# Side-chain swaps in a nanobody against a DUF6854 protein

The target is a DUF6854 domain-containing protein from Alphaproteobacteria, possibly a single domain of it. Its site combines the N-terminal stretch and other loops with parts of helices and strands.

Target sequence: MGENNMFNYVALTAATCPFSNRQAALETMHAFAQDCREHGAGRVLFGNVISGRYPDHLLFIQQFERLENFQNVVEMIPSNKNYGKMANELGVAVTGRNIMQVKDVPFDPVLEPKPEYLALTFAHLKNQDEQTFLGHMRDSATVFKSNGAQTLRMARIFSGDPVGAYVLGVTYPNMEAIDKTYLGLAGHAPFQTMAQGIDVQMRSITKIAGLLA

Starting nanobody: QVQLVESGGGLVQAGDSLRLACAASGITFSDYVIGWFRQAPGKEREYIARISSNGVNTYYADSVKGRYTISRDNAKNTAYLQMNSLKPEDTANYYCAALSALANSFREEYYQYWGQGTQVTVSS

The predicted pose of the binder on its target:
Amino acid sequence: MGENNMFNYVALTAATCPFSNRQAALETMHAFAQDCREHGAGRVLFGNVISGRYPDHLLFIQQFERLENFQNVVEMIPSNKNYGKMANELGVAVTGRNIMQVKDVPFDPVLEPKPEYLALTFAHLKNQDEQTFLGHMRDSATVFKSNGAQTLRMARIFSGDPVGAYVLGVTYPNMEAIDKTYLGLAGHAPFQTMAQGIDVQMRSITKIAGLLA
Amino acid sequence: QVQLVESGGGLVQAGDSLRLACAASGITFSDYVIGWFRQAPGKEREYIARISSNGVNTYYADSVKGRYTISRDNAKNTAYLQMNSLKPEDTANYYCAALSALANSFREEYYQYWGQGTQVTVSS
Repeated sequence: MGENNMFNYVALTAATCPFSNRQAALETMHAFAQDCREHGAGRVLFGNVISGRYPDHLLFIQQFERLENFQNVVEMIPSNKNYGKMANELGVAVTGRNIMQVKDVPFDPVLEPKPEYLALTFAHLKNQDEQTFLGHMRDSATVFKSNGAQTLRMARIFSGDPVGAYVLGVTYPNMEAIDKTYLGLAGHAPFQTMAQGIDVQMRSITKIAGLLA
Repeated sequence: QVQLVESGGGLVQAGDSLRLACAASGITFSDYVIGWFRQAPGKEREYIARISSNGVNTYYADSVKGRYTISRDNAKNTAYLQMNSLKPEDTANYYCAALSALANSFREEYYQYWGQGTQVTVSS
């Protein structure tokens, strides 16, 4: 009965919009993020993708304690003015949404400086079981933190594409912290052992436009 | 310096109500989840309730669900625990604690700041 010991779910939504509308869409996303939190979302992060499979997409990422919280947000959307503005006036179009279950990889957040980048890594396990994989990730979390990572979350896709993939999300204050983190991981044996047992599908960097908690 | 100060504890009869308050200083209160915990003599500390930084999400342990209500007033930097229909088994030292709203786990070991506790004693 590990209920309520963590935010158990993440909804990761990707969308396109015309470039001329990007700034207005991001501003409207800030207002929409506040609406989501009023209807039960936890942390909300959004921004634009700068690298990976879908550059220039917008990302909108919501944490939930329970799927009931996500249901409340979904039920709010048809009457929500900010969502309507994004969809009907600014040309924002959802291209994908993953609902993911959070995995137990503890990480004490760092609030300052303001986070500016999100790194996402999508991977499948090859020749290791989940508990071994998560154990190595728990060991590796200290390397992330000591090199400038500010928040870290591991989750597994249970609804979306690709089902069963693990997604690591890490926020950073700048690109230098990303560089230092990967240098540190290169010398960290538990991480290197874990990395040999996974198949990385995609990695992306997103410029954060807002983070509400 | 950060302080959390509980108040409102005392000796009451079974069936009575009490309201605990947790006054915070030295933090930006609206950036924190507030949790309530209790510890009876000889027992492990029990996580009994929490409230999200904006007050929208709450959690209650089964042992208190339906009898206790957590709330917060961010303008006053104070969280509250309303305890109704008290039973002798609710006798414990009650603690409030603060957890960053950016935390990825609500587990007790990640709460950063703790109050000193306030004693609630429920006689039969």

Numbering is sequential along each chain, without an antibody scheme. Every structure and outcome here is computed, not measured. Each candidate is built on, and compared with, the baseline: the best design so far.

## 1. N104P

What does proline do at position 104 of the nanobody's CDR3?

Result: Predicted affinity decreases sharply, and the swap is dropped. Asn104 hydrogen-bonds to the backbone of target Val105 and Leu152. Proline cannot donate such bonds and constrains the loop, which may explain why no reliable binding pose emerges.

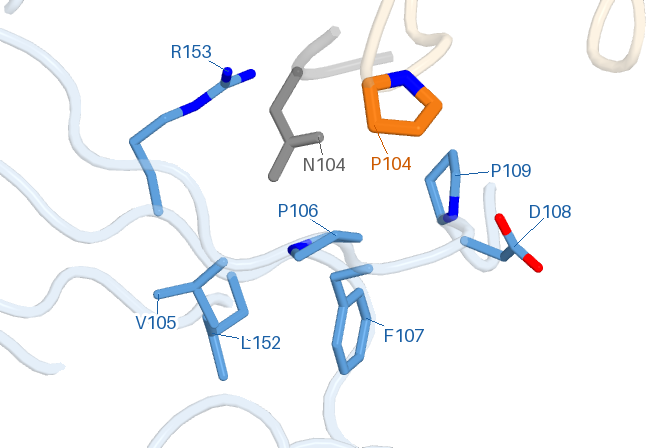
N104P beside target Val105, Phe107 and Leu152, with the old side chain gray, the new one orange and target residues blue. In every panel, a dashed line is a polar contact in that particular model; the description keeps to bonds found in a majority of the models.

## 2. S53V

Can valine replace serine in CDR2?

Result: The modelled interface deteriorates greatly, so Ser53 stays. Its hydrogen bonds to target Arg37 and the Ala213 backbone give way to glancing contact, and binder Arg50 loses its salt bridge to target Glu65. Despite new contacts nearby, the hydroxyl appears important.

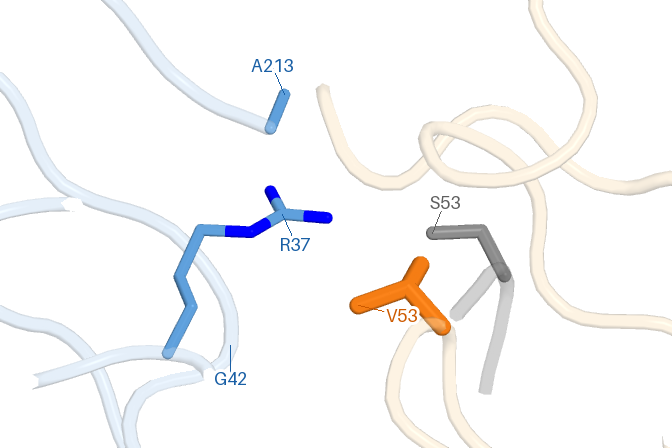
S53V with target Arg37, Gly42 and Ala213.

## 3. Y59F

What happens when CDR2's Tyr59 loses its hydroxyl?

Result: Predicted affinity is essentially unchanged, and the baseline stands. Tyr59 has no steady target contact here, while phenylalanine rests against target Asn4 without evident benefit.

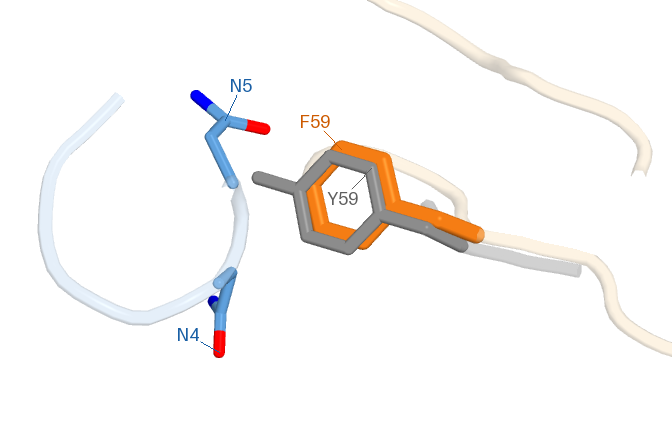
Y59F near target Asn4 and Asn5.

## 4. S100N, L102W, N104P

How do these CDR3 swaps fare together?

Result: Predicted affinity decreases, and none is kept. Asn100, like serine, only grazes the target. Trp102 extends leucine's packing on target Pro109 and Leu111 to Arg43, Leu211 and Ala213, but Pro104 forfeits the hydrogen bonds to the target backbone. The decline is milder than with N104P alone, so the accompanying swaps may partly compensate.

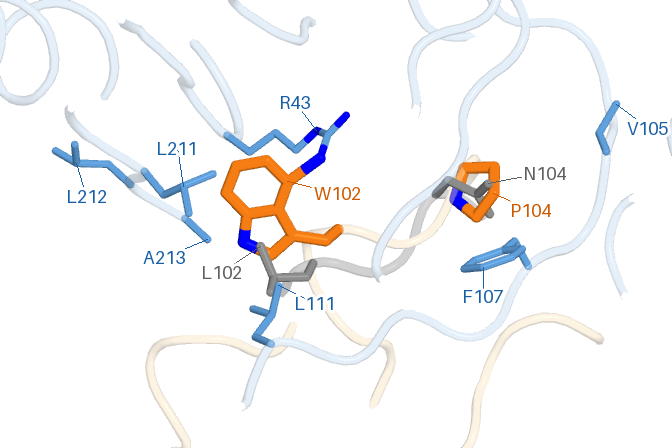
L102W and N104P with target Arg43, Val105, Leu111 and Leu211.

## 5. R50K

Are arginine and lysine interchangeable at this CDR2 position?

Result: The modelled interface deteriorates, and Arg50 remains. Lysine preserves the salt bridge to target Glu65 but loses the hydrogen bond to the Asn4 backbone. Arginine's broad guanidinium group probably serves both partners more easily.

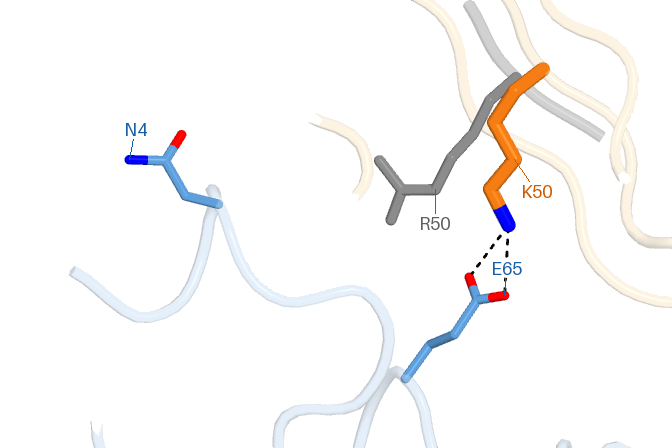
R50K with target Asn4 and Glu65.

## 6. R50L, Y59G, R107K

What follows from swapping both arginines and reducing Tyr59 to glycine?

Result: Predicted affinity decreases steeply, and the baseline holds. No dependable pose is found. Leucine cannot reproduce Arg50's polar bonds, glycine adds flexibility to CDR2, and lysine may not match Arg107's salt bridge to target Asp104. Their separate effects are unknown.

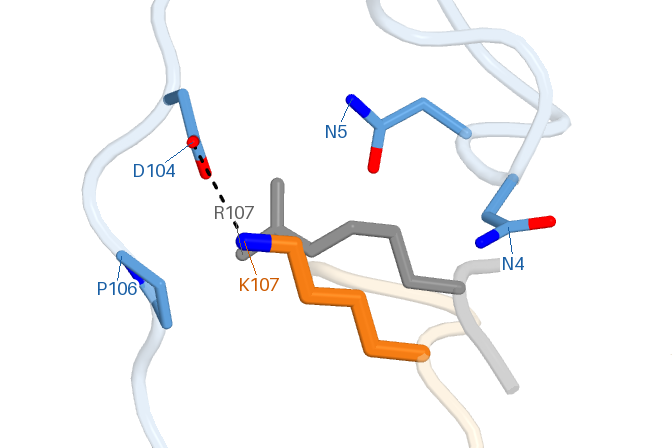
R107K near target Asn5, Asp104 and Pro106.

## 7. L102E

What does a negative charge do in place of this CDR3 leucine?

Result: Predicted affinity increases, making this candidate the baseline. Glu102 retains leucine's packing on target Pro109 and Leu111 and also reaches Leu211 and Ala213. It adds a salt bridge to Arg43 and, through its own backbone, a hydrogen bond to Arg153. Glutamate seems suited to a greasy patch bordered by positive charge: its methylene groups pack while its tip pairs with arginine.

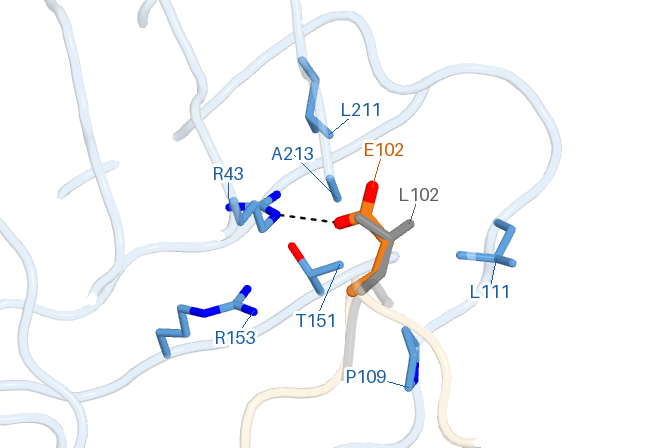
L102E among target Arg43, Pro109, Leu111 and Arg153.

## 8. Y110R

How does arginine compare with tyrosine late in CDR3?

Result: The modelled interface improves, and Y110R joins the baseline. Tyrosine lies against target Pro106 and Asp108. Arginine keeps the proline contact and forms a salt bridge with Asp108, so charge pairing is the likely advantage.

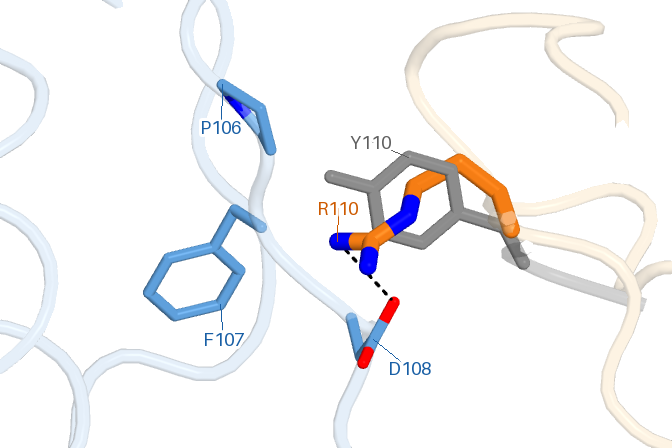
Y110R beside target Pro106, Phe107 and Asp108.

## 9. N57H

Can histidine stand in for asparagine in CDR2?

Result: Predicted affinity decreases, so Asn57 is retained. Histidine preserves the contacts with target Gly40 but loses the hydrogen bond to Asn69. Binder Asn54 also loses its bond to the target's Arg37 backbone. The ring probably fits this polar network less well than an amide.

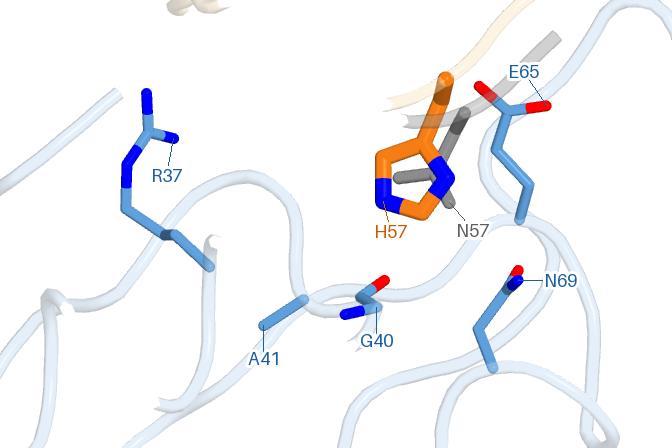
N57H with target Arg37, Gly40 and Asn69.

## 10. N57T, A101R, N104K

What about threonine in CDR2 plus added positive charge in CDR3?

Result: The modelled interface deteriorates severely, and the candidate is discarded. No credible pose forms. The swaps remove the asparagines that bond to target Gly40, Asn69, Val105 and Leu152, and put a long side chain where Ala101 meets target Ala213. Crowding or repulsion from target Arg153 could contribute, but no cause is isolated.

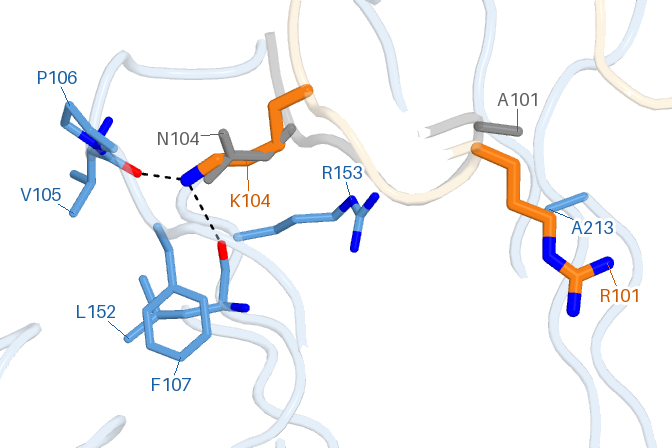
N104K and A101R near target Val105, Leu152, Arg153 and Ala213.

## 11. S100H, A103F, S105N

What happens when these small CDR3 residues grow?

Result: Predicted affinity increases, and all three swaps enter the baseline. His100 packs on target Leu111, which serine only brushes. Phe103 covers target Asp108 and Pro109, whereas alanine offers a backbone hydrogen bond to Arg153. Asn105 meets target Met6, where serine has no steady contact in the outgoing baseline. Binder Tyr47 and Arg50 also engage target Asn5. Fuller surface coverage plausibly helps, though the credit belongs to the set.

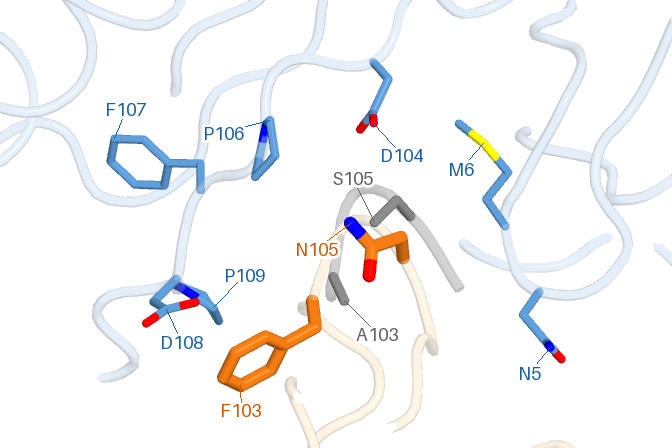
A103F and S105N with target Met6, Asp108 and Pro109.

## 12. F106P

How does proline behave at CDR3 position 106?

Result: A large decrease in predicted affinity leaves Phe106 in place. Phenylalanine packs on target Asn5 and Phe7 and pairs backbone to backbone with Asn5. Proline, lacking both the aromatic ring and a backbone NH, instead touches Gly2 and Met6. The pose shifts, and binder Tyr47 and Arg50 release Asn5, suggesting that Phe106 helps position the target's N-terminal stretch.

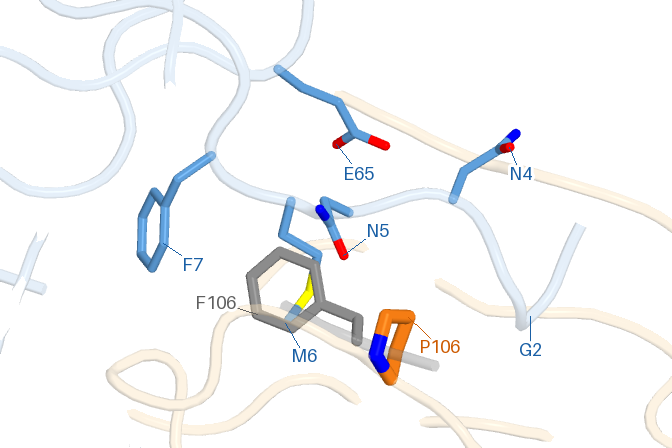
F106P with target Gly2, Asn5, Met6 and Phe7.

## 13. Y59H, E102D, F106Y

How do these chemically related replacements fare together?

Result: The modelled interface deteriorates markedly, and the baseline is unchanged. His59 loses the packing on target Asn4 that Tyr59 now makes. The shorter Asp102 keeps the salt bridge to target Arg43 but loses the bridge to Arg153 and contact with Leu211. Tyr106 hydrogen-bonds to target Glu65, leaves Phe7 and moves its backbone pairing from Asn5 to Asn4. Any of these could contribute.

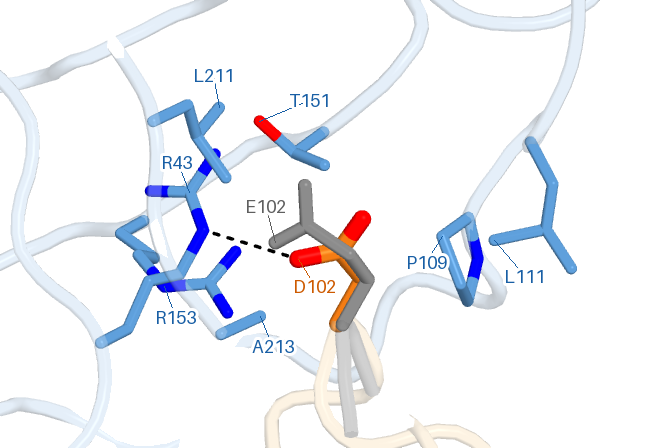
E102D with target Arg43, Arg153 and Leu211.

## 14. F103Y

Does a hydroxyl on this CDR3 ring matter?

Result: Predicted affinity stays about level, so Phe103 remains. Both rings pack on target Asp108 and Pro109, and the hydroxyl finds no steady bonding partner on the target.

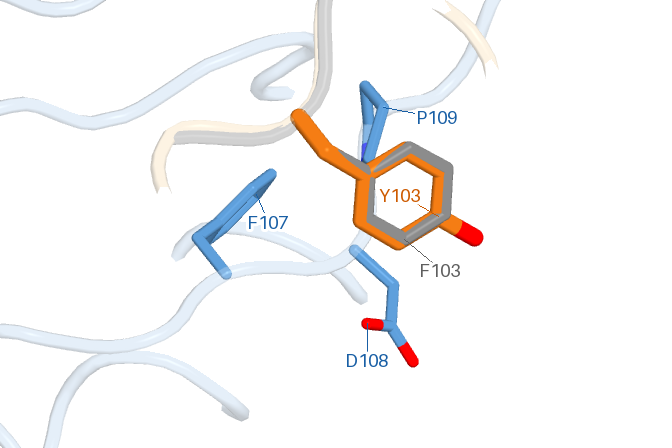
F103Y beside target Asp108 and Pro109.

## 15. N57F, N105Y, R110Y

What do aromatic side chains bring to these CDR2 and CDR3 positions?

Result: Predicted affinity decreases greatly, and none is adopted. Phe57 trades hydrogen bonds to target Gly40 and Asn69 for packing. Tyr105 keeps the Met6 contact and adds bonds to target Asp104 and Val105, but Tyr110 surrenders the Asp108 salt bridge. Binder Asn104 also loses its bonds to target Val105 and Leu152. The new contacts apparently cannot offset the lost polar ones.

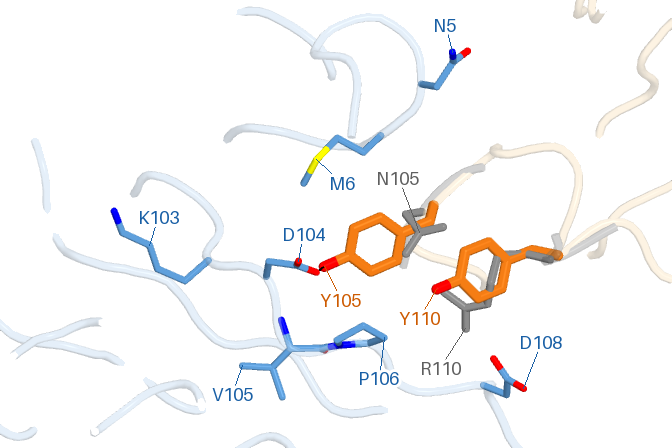
N105Y and R110Y with target Met6, Asp104, Pro106 and Asp108.

## The best design and what the target prefers

The best design is candidate 11, carrying S100H, L102E, A103F, S105N and Y110R. Its predicted affinity is far above that of the starting nanobody, and its interface is modelled with confidence.

Final sequence: QVQLVESGGGLVQAGDSLRLACAASGITFSDYVIGWFRQAPGKEREYIARISSNGVNTYYADSVKGRYTISRDNAKNTAYLQMNSLKPEDTANYYCAALHAEFNNFREERYQYWGQGTQVTVSS

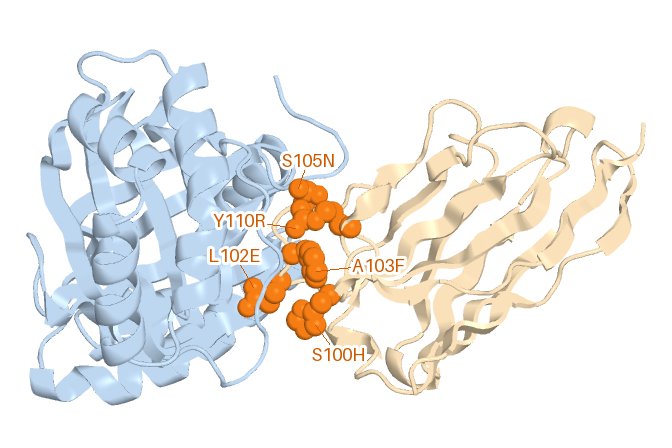
The final complex, with the target pale blue, the binder pale orange and side chains that differ from the start as orange spheres.

In CDR3, the predictions favor matched charges: glutamate at 102 against target Arg43 and Arg153, and arginine at 110 against target Asp108. They favor an amide at 104 that bonds to the target backbone, and phenylalanine at 106 against target Asn5 and Phe7. His100, Phe103 and Asn105 help as a group, with tyrosine comparable at 103.

In CDR2, the predictions favor precise polar contacts: Arg50 with target Asn4 and Glu65, Ser53 with target Arg37 and Ala213, and Asn57 with target Gly40 and Asn69. They argue against lysine at 50, valine at 53, histidine at 57, proline at 104 or 106, and trading established hydrogen bonds or salt bridges for bulk.